# Mutation by mutation: a minibinder for the UPF0179 protein DRJ33_06715

The target, UPF0179 protein DRJ33_06715 from Candidatus Verstraetearchaeota archaeon: MTPMAKKVLTLIGVRQARVGYKFVFERLLPECKLCDLYQVCMESLEPGRVYVVIGVRDIFHSCPIHEKGVRVVEVQEAEVEATVKPQFAVEGGIITFNPIKCENANCPYASLCMPIGLRPGDKCKIVKVGERIKGSPCGLSLVRVLLQKV

The starting design, a 94-residue minibinder: MEEVVDKLIEALKKEGITLDFLEDALYQFTAEELELIYEALAKKYPDKLKKKKTKKKIILFSKAAQVARPILTSSQQKIIKDFFDSLIKKYKNQ

Folding the sequences together gives this model.
Amino acid sequence: MTPMAKKVLTLIGVRQARVGYKFVFERLLPECKLCDLYQVCMESLEPGRVYVVIGVRDIFHSCPIHEKGVRVVEVQEAEVEATVKPQFAVEGGIITFNPIKCENANCPYASLCMPIGLRPGDKCKIVKVGERIKGSPCGLSLVRVLLQKV
Amino acid sequence: MEEVVDKLIEALKKEGITLDFLEDALYQFTAEELELIYEALAKKYPDKLKKKKTKKKIILFSKAAQVARPILTSSQQKIIKDFFDSLIKKYKNQ
């Protein structure tokens, strides 16, 4: 029980407020700067990171952006699917994330090589080792993994 | 009024699109893409889908998507892409 992602309170649309909802927080909305909830709603999260709802609270607020309002949720950074070279594909291992750069890419695996939610230099635990990727256009030998930023 | 998304979902279900991630799929589209989808369906269901004042609501929905856009699987993304391409092709021919 020792690996722990940071838990954060925020607000998301009522339509989205369910445990297991996984989302990318893409940007702050400047239209919301006059809202009393701006700090907890927008400034609690880091743009470009992927979060998962781990708890839902019975606290609701109206919102000019969300038609049915927003609800308070607990989130944490989500596990992210990625690729690594086979020598690093060890369950429980800690790696420094480096995206796989491929110049020839309308590659069907591009979203795994440069996943949303991770940045070069992030320390990540390999939570699960998945399948080898066969027949990639770049010719690299790669393995699907599930990463958790630590 | 603020029910544009619900009316879109109802119209898509009448087209036989009963995906369990349908609402999450709508978050993947730009405002321009949503307008195209809405216009295509309004042609077929004009009594259910009015055009006036829907652009502003579509833009607001698109902005909300930028805050908390759901992550879809590769399989789900392909289904959405194929659906959008098919819908636009069908209504672009008239």
């Amino acid at each position: 029980m020792t690996p722990m992602a940071k838990k954060v309170l925020t607000l998301i649309g009522v339509r989205q407020a369910r445990v297991g909802y996984k989302f990318v927080f893409e940007r702050l909305l400047p239209e919301c700067k006059l809202c009393d909830l701006y700090q907890v709603c927008m400034e609690s999260l880091e743009p470009g990171r992927v979060y998962v709802v781990i708890g839902v609270r019975d606290i609701f607020h109206s919102c000019p952006i969300h038609e049915k309002g927003v609800r308070v949720v607990e989130v944490q950074e989500a596990e992210v699917e990625a690729t690594v070279k086979p020598q690093f594909a060890v369950e429980g291992g800690i790696i420094t994330f480096n995206p796989i750069k491929c110049e020839n890419a309308n590659c069907p695996y591009a979203s795994l090589c440069m996943p949303i939610g991770l940045r070069p230099g992030d320390k990540c635990k390999i939570v699960k080792v998945g399948e080898r990727i066969k027949g990639s256009p770049c010719g690299l030998s790669l393995v699907r993994v599930l990463l958790q930023k630590v | 009024m603020e029910e544009v998304v619900d009316k879109l979902i109802e119209a898509l279900k009448k087209e036989g699109i009963t995906l369990d991630f349908l609402e999450d799929a709508l978050y993947q589209f730009t405002a321009e893409e949503l307008e195209l989808i809405y216009e295509a369906l309004a042609k077929k269901y004009p009594d259910k889908l009015k055009k006036k004042k829907t652009k502003k609501k579509i833009i607001l929905f698109s902005k909300a998507a930028q805050v908390a856009r759901p992550i879809l699987t590769s399989s789900q993304q392909k289904i959405i892409k194929d659906f959008f391409d098919s819908l636009i092709k069908k209504y672009k021919n008239q």

The site centres on the target strand from Y21 to F25, which pairs with the binder loop from A68 to I71. Binder helix 4 lies by target L29, E31, M42 and I65, while the binder's N-terminal portion meets target R15, E67 and K68.

All structures and binding effects here are computed, not measured, and reflect how a structure predictor judges the interface. Each variant mutates the working design, the best binder so far, and is compared with it.

## 1. What does A64N + P70L do?

It scores far below the starting design. Binder P70 originally rests against target Y21, while A64 grazes target I65 and H66. The variant cannot be placed reliably. Proline may hold the loop in shape for strand pairing, but either mutation could be responsible.

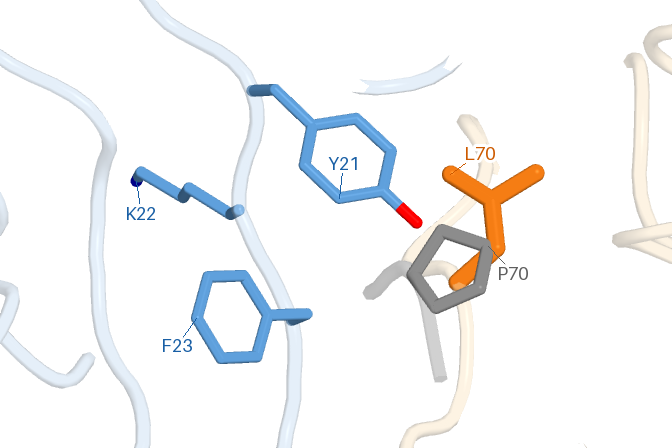
P70L beside target Y21, K22 and F23, with the old side chain gray, the new one orange and target residues blue. Only one of the repeated predictions is pictured each time, with dashes for its possible hydrogen bonds; the description keeps to bonds found in a majority of the models.

## 2. How does E2H + R69I fare?

It underperforms in silico. Binder I69 keeps the backbone hydrogen bond to target V24, but only leans on target E26 where arginine forms a salt bridge. Binder H2 gives up a backbone hydrogen bond to target E67. Either lost polar contact may contribute.

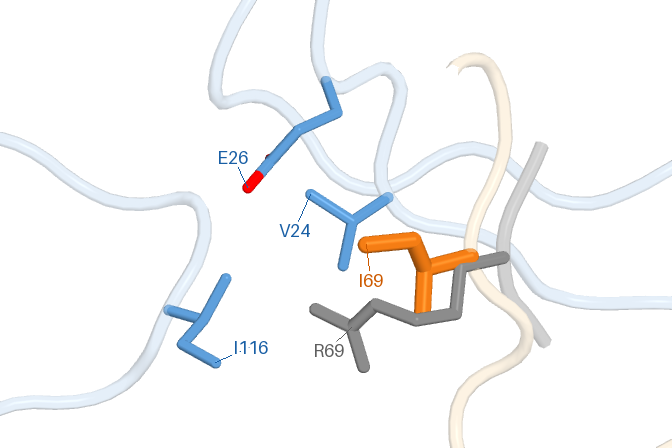
R69I with target V24, E26 and I116.

## 3. What comes of I9E + Q66Y + R69W?

Predicted binding is far weaker, with no dependable pose. Beforehand, binder Q66 hydrogen-bonds to target R27, R69 pairs with target E26, and I9 skims target R15. Two bulky aromatics may fit poorly here, or a new charge may unsettle helix 1.

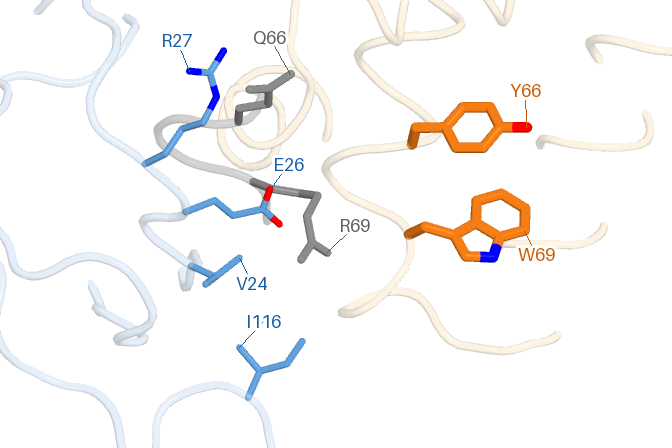
R69W and Q66Y laid onto the earlier design's pose, near target V24, E26 and R27.

## 4. What is the effect of F21D + A68R + Y91F?

This variant scores below the working design. Binder A68 touches target F23 and makes backbone hydrogen bonds to target Q16 and Y21. Arginine instead reaches among target I12, F23 and F25 to bond with the backbone of L11 and C41. Burying a charge there may be costly. The other mutations make no lasting target contact but could affect the fold.

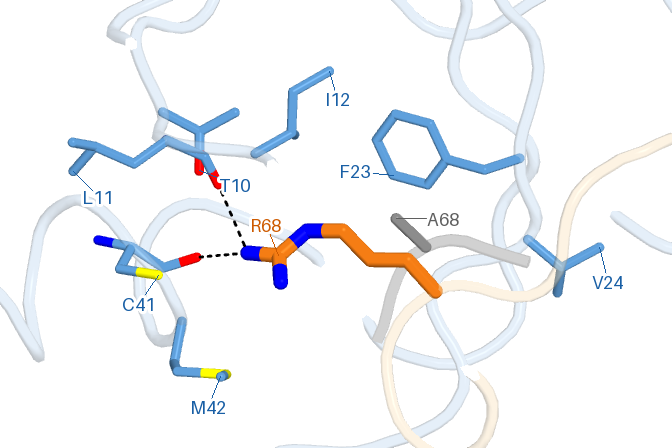
A68R among target L11, I12, F23 and C41.

## 5. How does E3L + A68Y compare?

It scores about level, so the starting design stays. Binder Y68 nestles against target I12, F23, F25, M42 and H66, and L3 against target E67 and K68. Both positions lose backbone hydrogen bonds, and binder E23 loses its salt bridge to target R15. Added packing may roughly offset these losses.

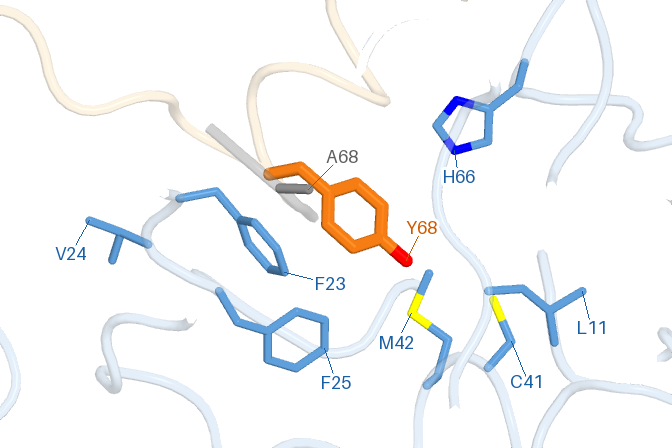
A68Y with target F23, F25, M42 and H66.

## 6. What happens with Y27L + K63G + I71L?

It underperforms heavily in silico, and its placement is uncertain. Three contacts are altered together: binder Y27 on target Q16, K63 paired with target E31, and I71 seated among target K22, F23, V24 and V50. Glycine may loosen helix 4, and leucine may fit differently, but their effects cannot be separated.

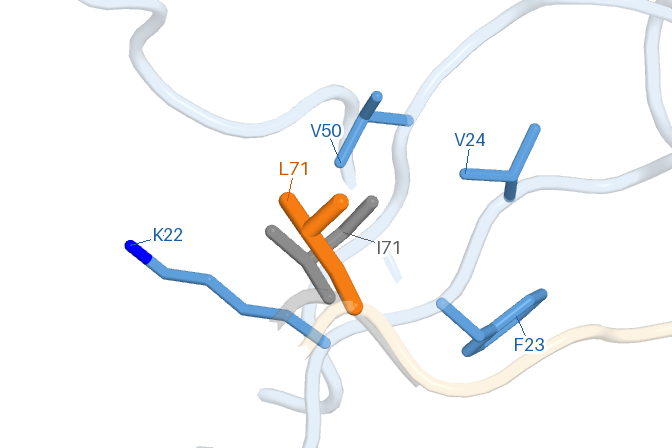
I71L against target K22, F23, V24 and V50.

## 7. Where does K7L + Q66L lead?

It is predicted to bind more tightly and becomes the working design. Binder L66, in helix 4, keeps the backbone bond to target E26 and trades a hydrogen bond to target R27 for packing against R27 and L29. Leucine plausibly suits their nonpolar portions. Position 7 has no persistent target contact, though an indirect contribution is possible.

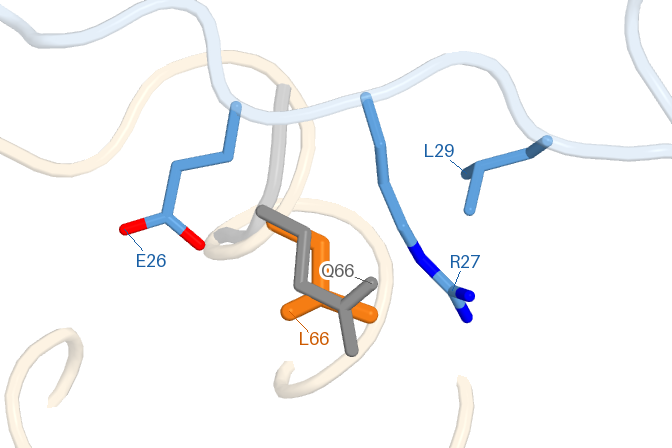
Q66L beside target E26, R27 and L29.

## 8. What does L60K + K63L change?

The pair outperforms the working design in silico and is carried forward. In helix 4, position 60 exchanges packing on target I65 for a hydrogen bond to the backbone of target P64. Binder L63 loses the salt bridge to target E31, still touches E31 and I65, and adds target L29. Either new contact could account for the gain.

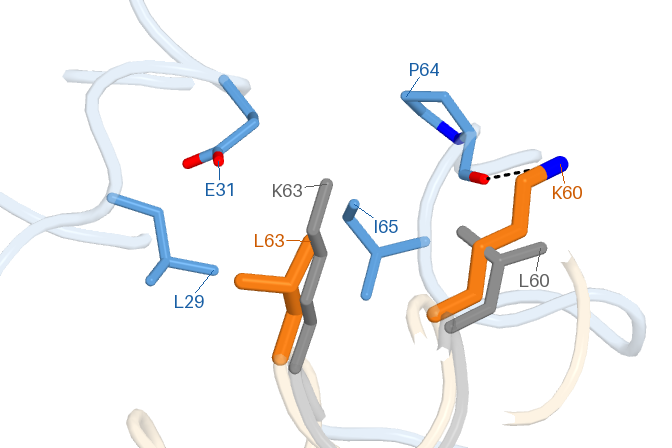
K63L and L60K with target L29, E31, P64 and I65.

## 9. How does R69Q + P70Y turn out?

It falls far below the working design in score, and no reliable pose emerges. Neutral glutamine cannot reproduce binder R69's salt bridge with target E26, and tyrosine removes the rigid proline beside target Y21. Both changes could disturb the strand-pairing loop.

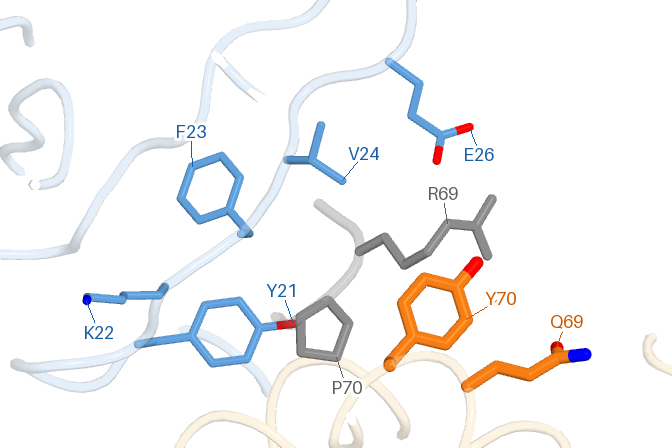
R69Q and P70Y laid onto the earlier design's pose, near target Y21, V24 and E26.

## 10. What about A68M + I71Y?

Much weaker binding is predicted, with no trustworthy placement. In the working design, binder A68 touches target F23, and I71 lies against target K22, F23, V24 and V50. Tyrosine may be too large for the isoleucine's seat, although methionine could share the blame.

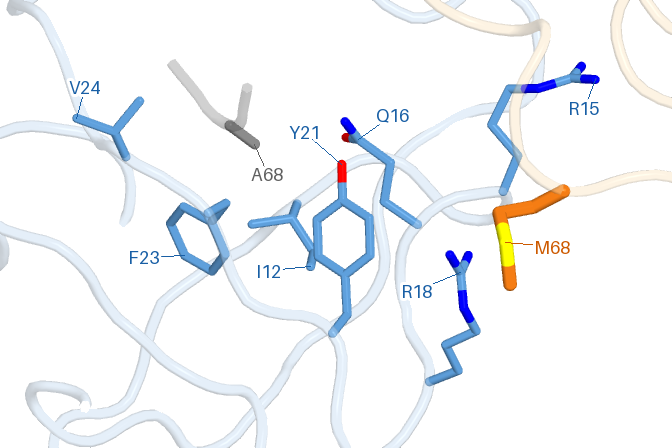
A68M laid onto the earlier design's pose, near target I12, Q16, Y21 and F23.

## 11. What follows from K57A + A64E?

The variant underperforms by a wide margin in silico. Binder A57 drops lysine's contact with target E67. Where A64 only brushes target I65 and H66, glutamate presses against them and bonds to the backbone of target E67. Binder L63 meanwhile loses target L29 and E31, suggesting that helix 4 may be displaced.

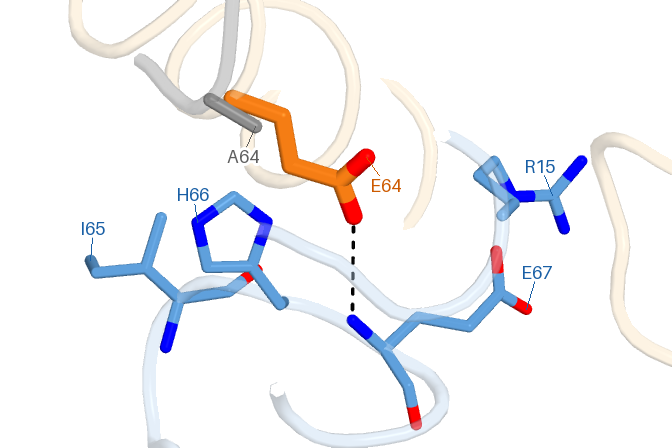
A64E with target R15, I65, H66 and E67.

## 12. How does V67I + A68I perform?

It scores far below the working design. Binder I67 retains valine's contacts with target F25, L29 and M42 and adds I65. Binder I68 packs more widely than alanine but loses the backbone bonds to target Q16 and Y21. Binder L63 and L66 also lose contacts, so the extra branched bulk may shift the helix end.

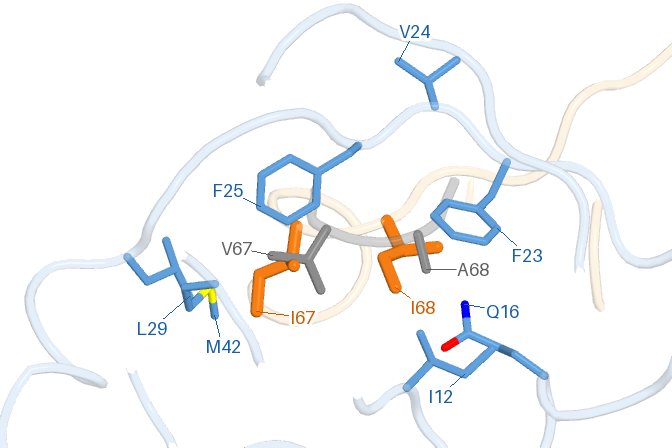
V67I and A68I among target I12, F23, F25, L29 and M42.

## 13. What results from L63V + A68N?

This pair is predicted to bind far more weakly. The shorter binder V63 loses leucine's hold on target L29, E31 and I65, and binder L66 loses its backbone bond to target E26 and its contact with L29. Binder N68 keeps alanine's contacts. That points toward position 63 without isolating it.

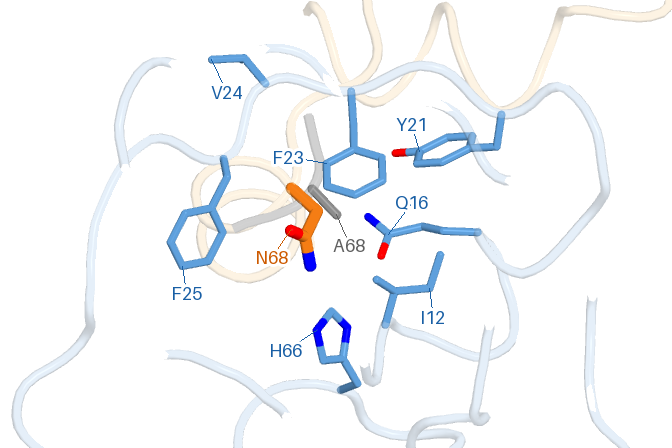
A68N near target Q16, Y21 and F23.

## 14. What does E3W + L63K + F83M bring?

It scores above the working design and replaces it. Binder W3 lies against target R15, E67 and K68, giving up glutamate's salt bridge to R15 but removing a negative charge near E67. The restored binder K63 pairs again with target E31, and K57 gains a salt bridge to target E67. Binder M83 has no stable target contact. Better charge matching is a plausible explanation, though no single mutation can be credited.

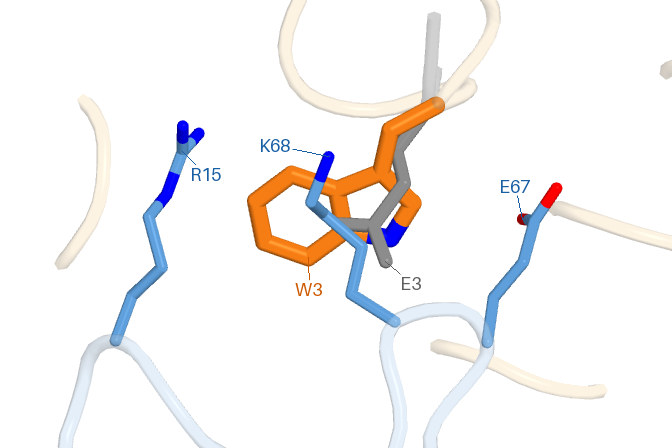
E3W against target R15, E67 and K68.

## 15. How does Y27F + K60L do?

In silico, it underperforms sharply. Binder F27, in helix 2, still touches target Q16, and position 60 remains only loosely near target P64 and I65. Elsewhere, binder D24 loses a hydrogen bond to target Y21, and K63 loses target I65. Contacts at the mutated positions do not explain the drop.

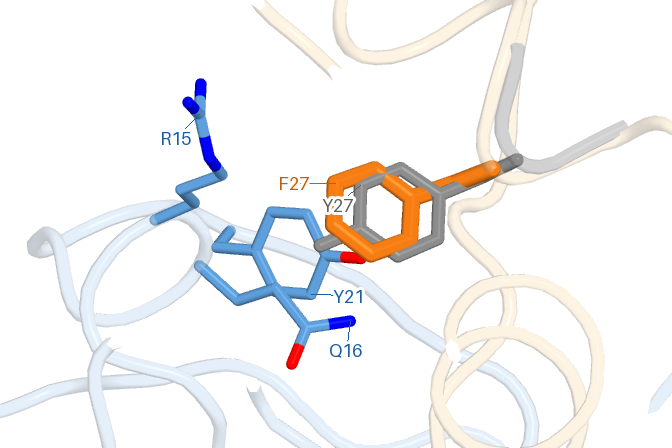
Y27F beside target R15, Q16 and Y21.

## 16. What is the outcome of E2K + K60W?

Modelled binding is much weaker. Binder position 2 still just skims target E67. Unlike lysine, binder W60 settles against target E31 and I65, while K63 loses its contact with target I65. Tryptophan may compete with this helical neighbour for the same surface.

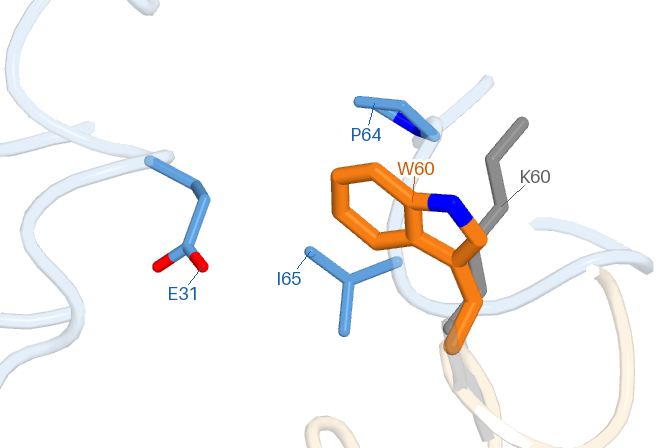
K60W with target E31, P64 and I65.

## Which design comes out ahead?

Variant 14 does, scoring far above the start with a confidently predicted interface. It carries E3W + K7L + L60K + Q66L + F83M, with position 63 back to its original lysine.

Its sequence: MEWVVDLLIEALKKEGITLDFLEDALYQFTAEELELIYEALAKKYPDKLKKKKTKKKIIKFSKAALVARPILTSSQQKIIKDMFDSLIKKYKNQ

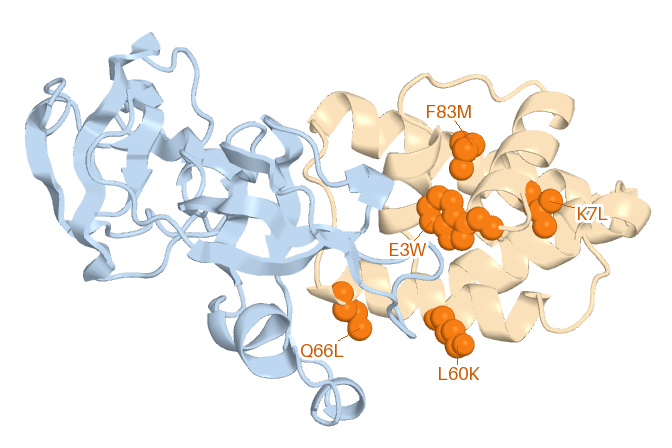
The final complex, with the target pale blue, the binder pale orange and side chains that differ from the start as orange spheres.

## What does this target want from a binder?

The predictions favor backbone pairing from binder positions 66, 69 and 71 to target E26, V24 and K22. Along that stretch, they favor leucine at 66 by target R27 and L29, valine at 67 on target F25, L29 and M42, arginine at 69 opposite target E26, proline at 70 on target Y21, and isoleucine at 71 reaching target V50.

Around this core, the favored binder has an aromatic W3 against target R15, E67 and K68, acidic D6 and E23 facing target R15, and Y27 on target Q16. It keeps lysines at 57 and 60. Position 63 accepts lysine or leucine, both long enough to reach target E31 and I65.

Because the mutations come in groups, the cautions are tentative. The predictions discourage replacing binder residues 69 to 71, shortening 63, enlarging 64 or 67, and placing tryptophan at 60. Alanine is the safest choice at binder position 68, where only the variant carrying tyrosine keeps pace with it.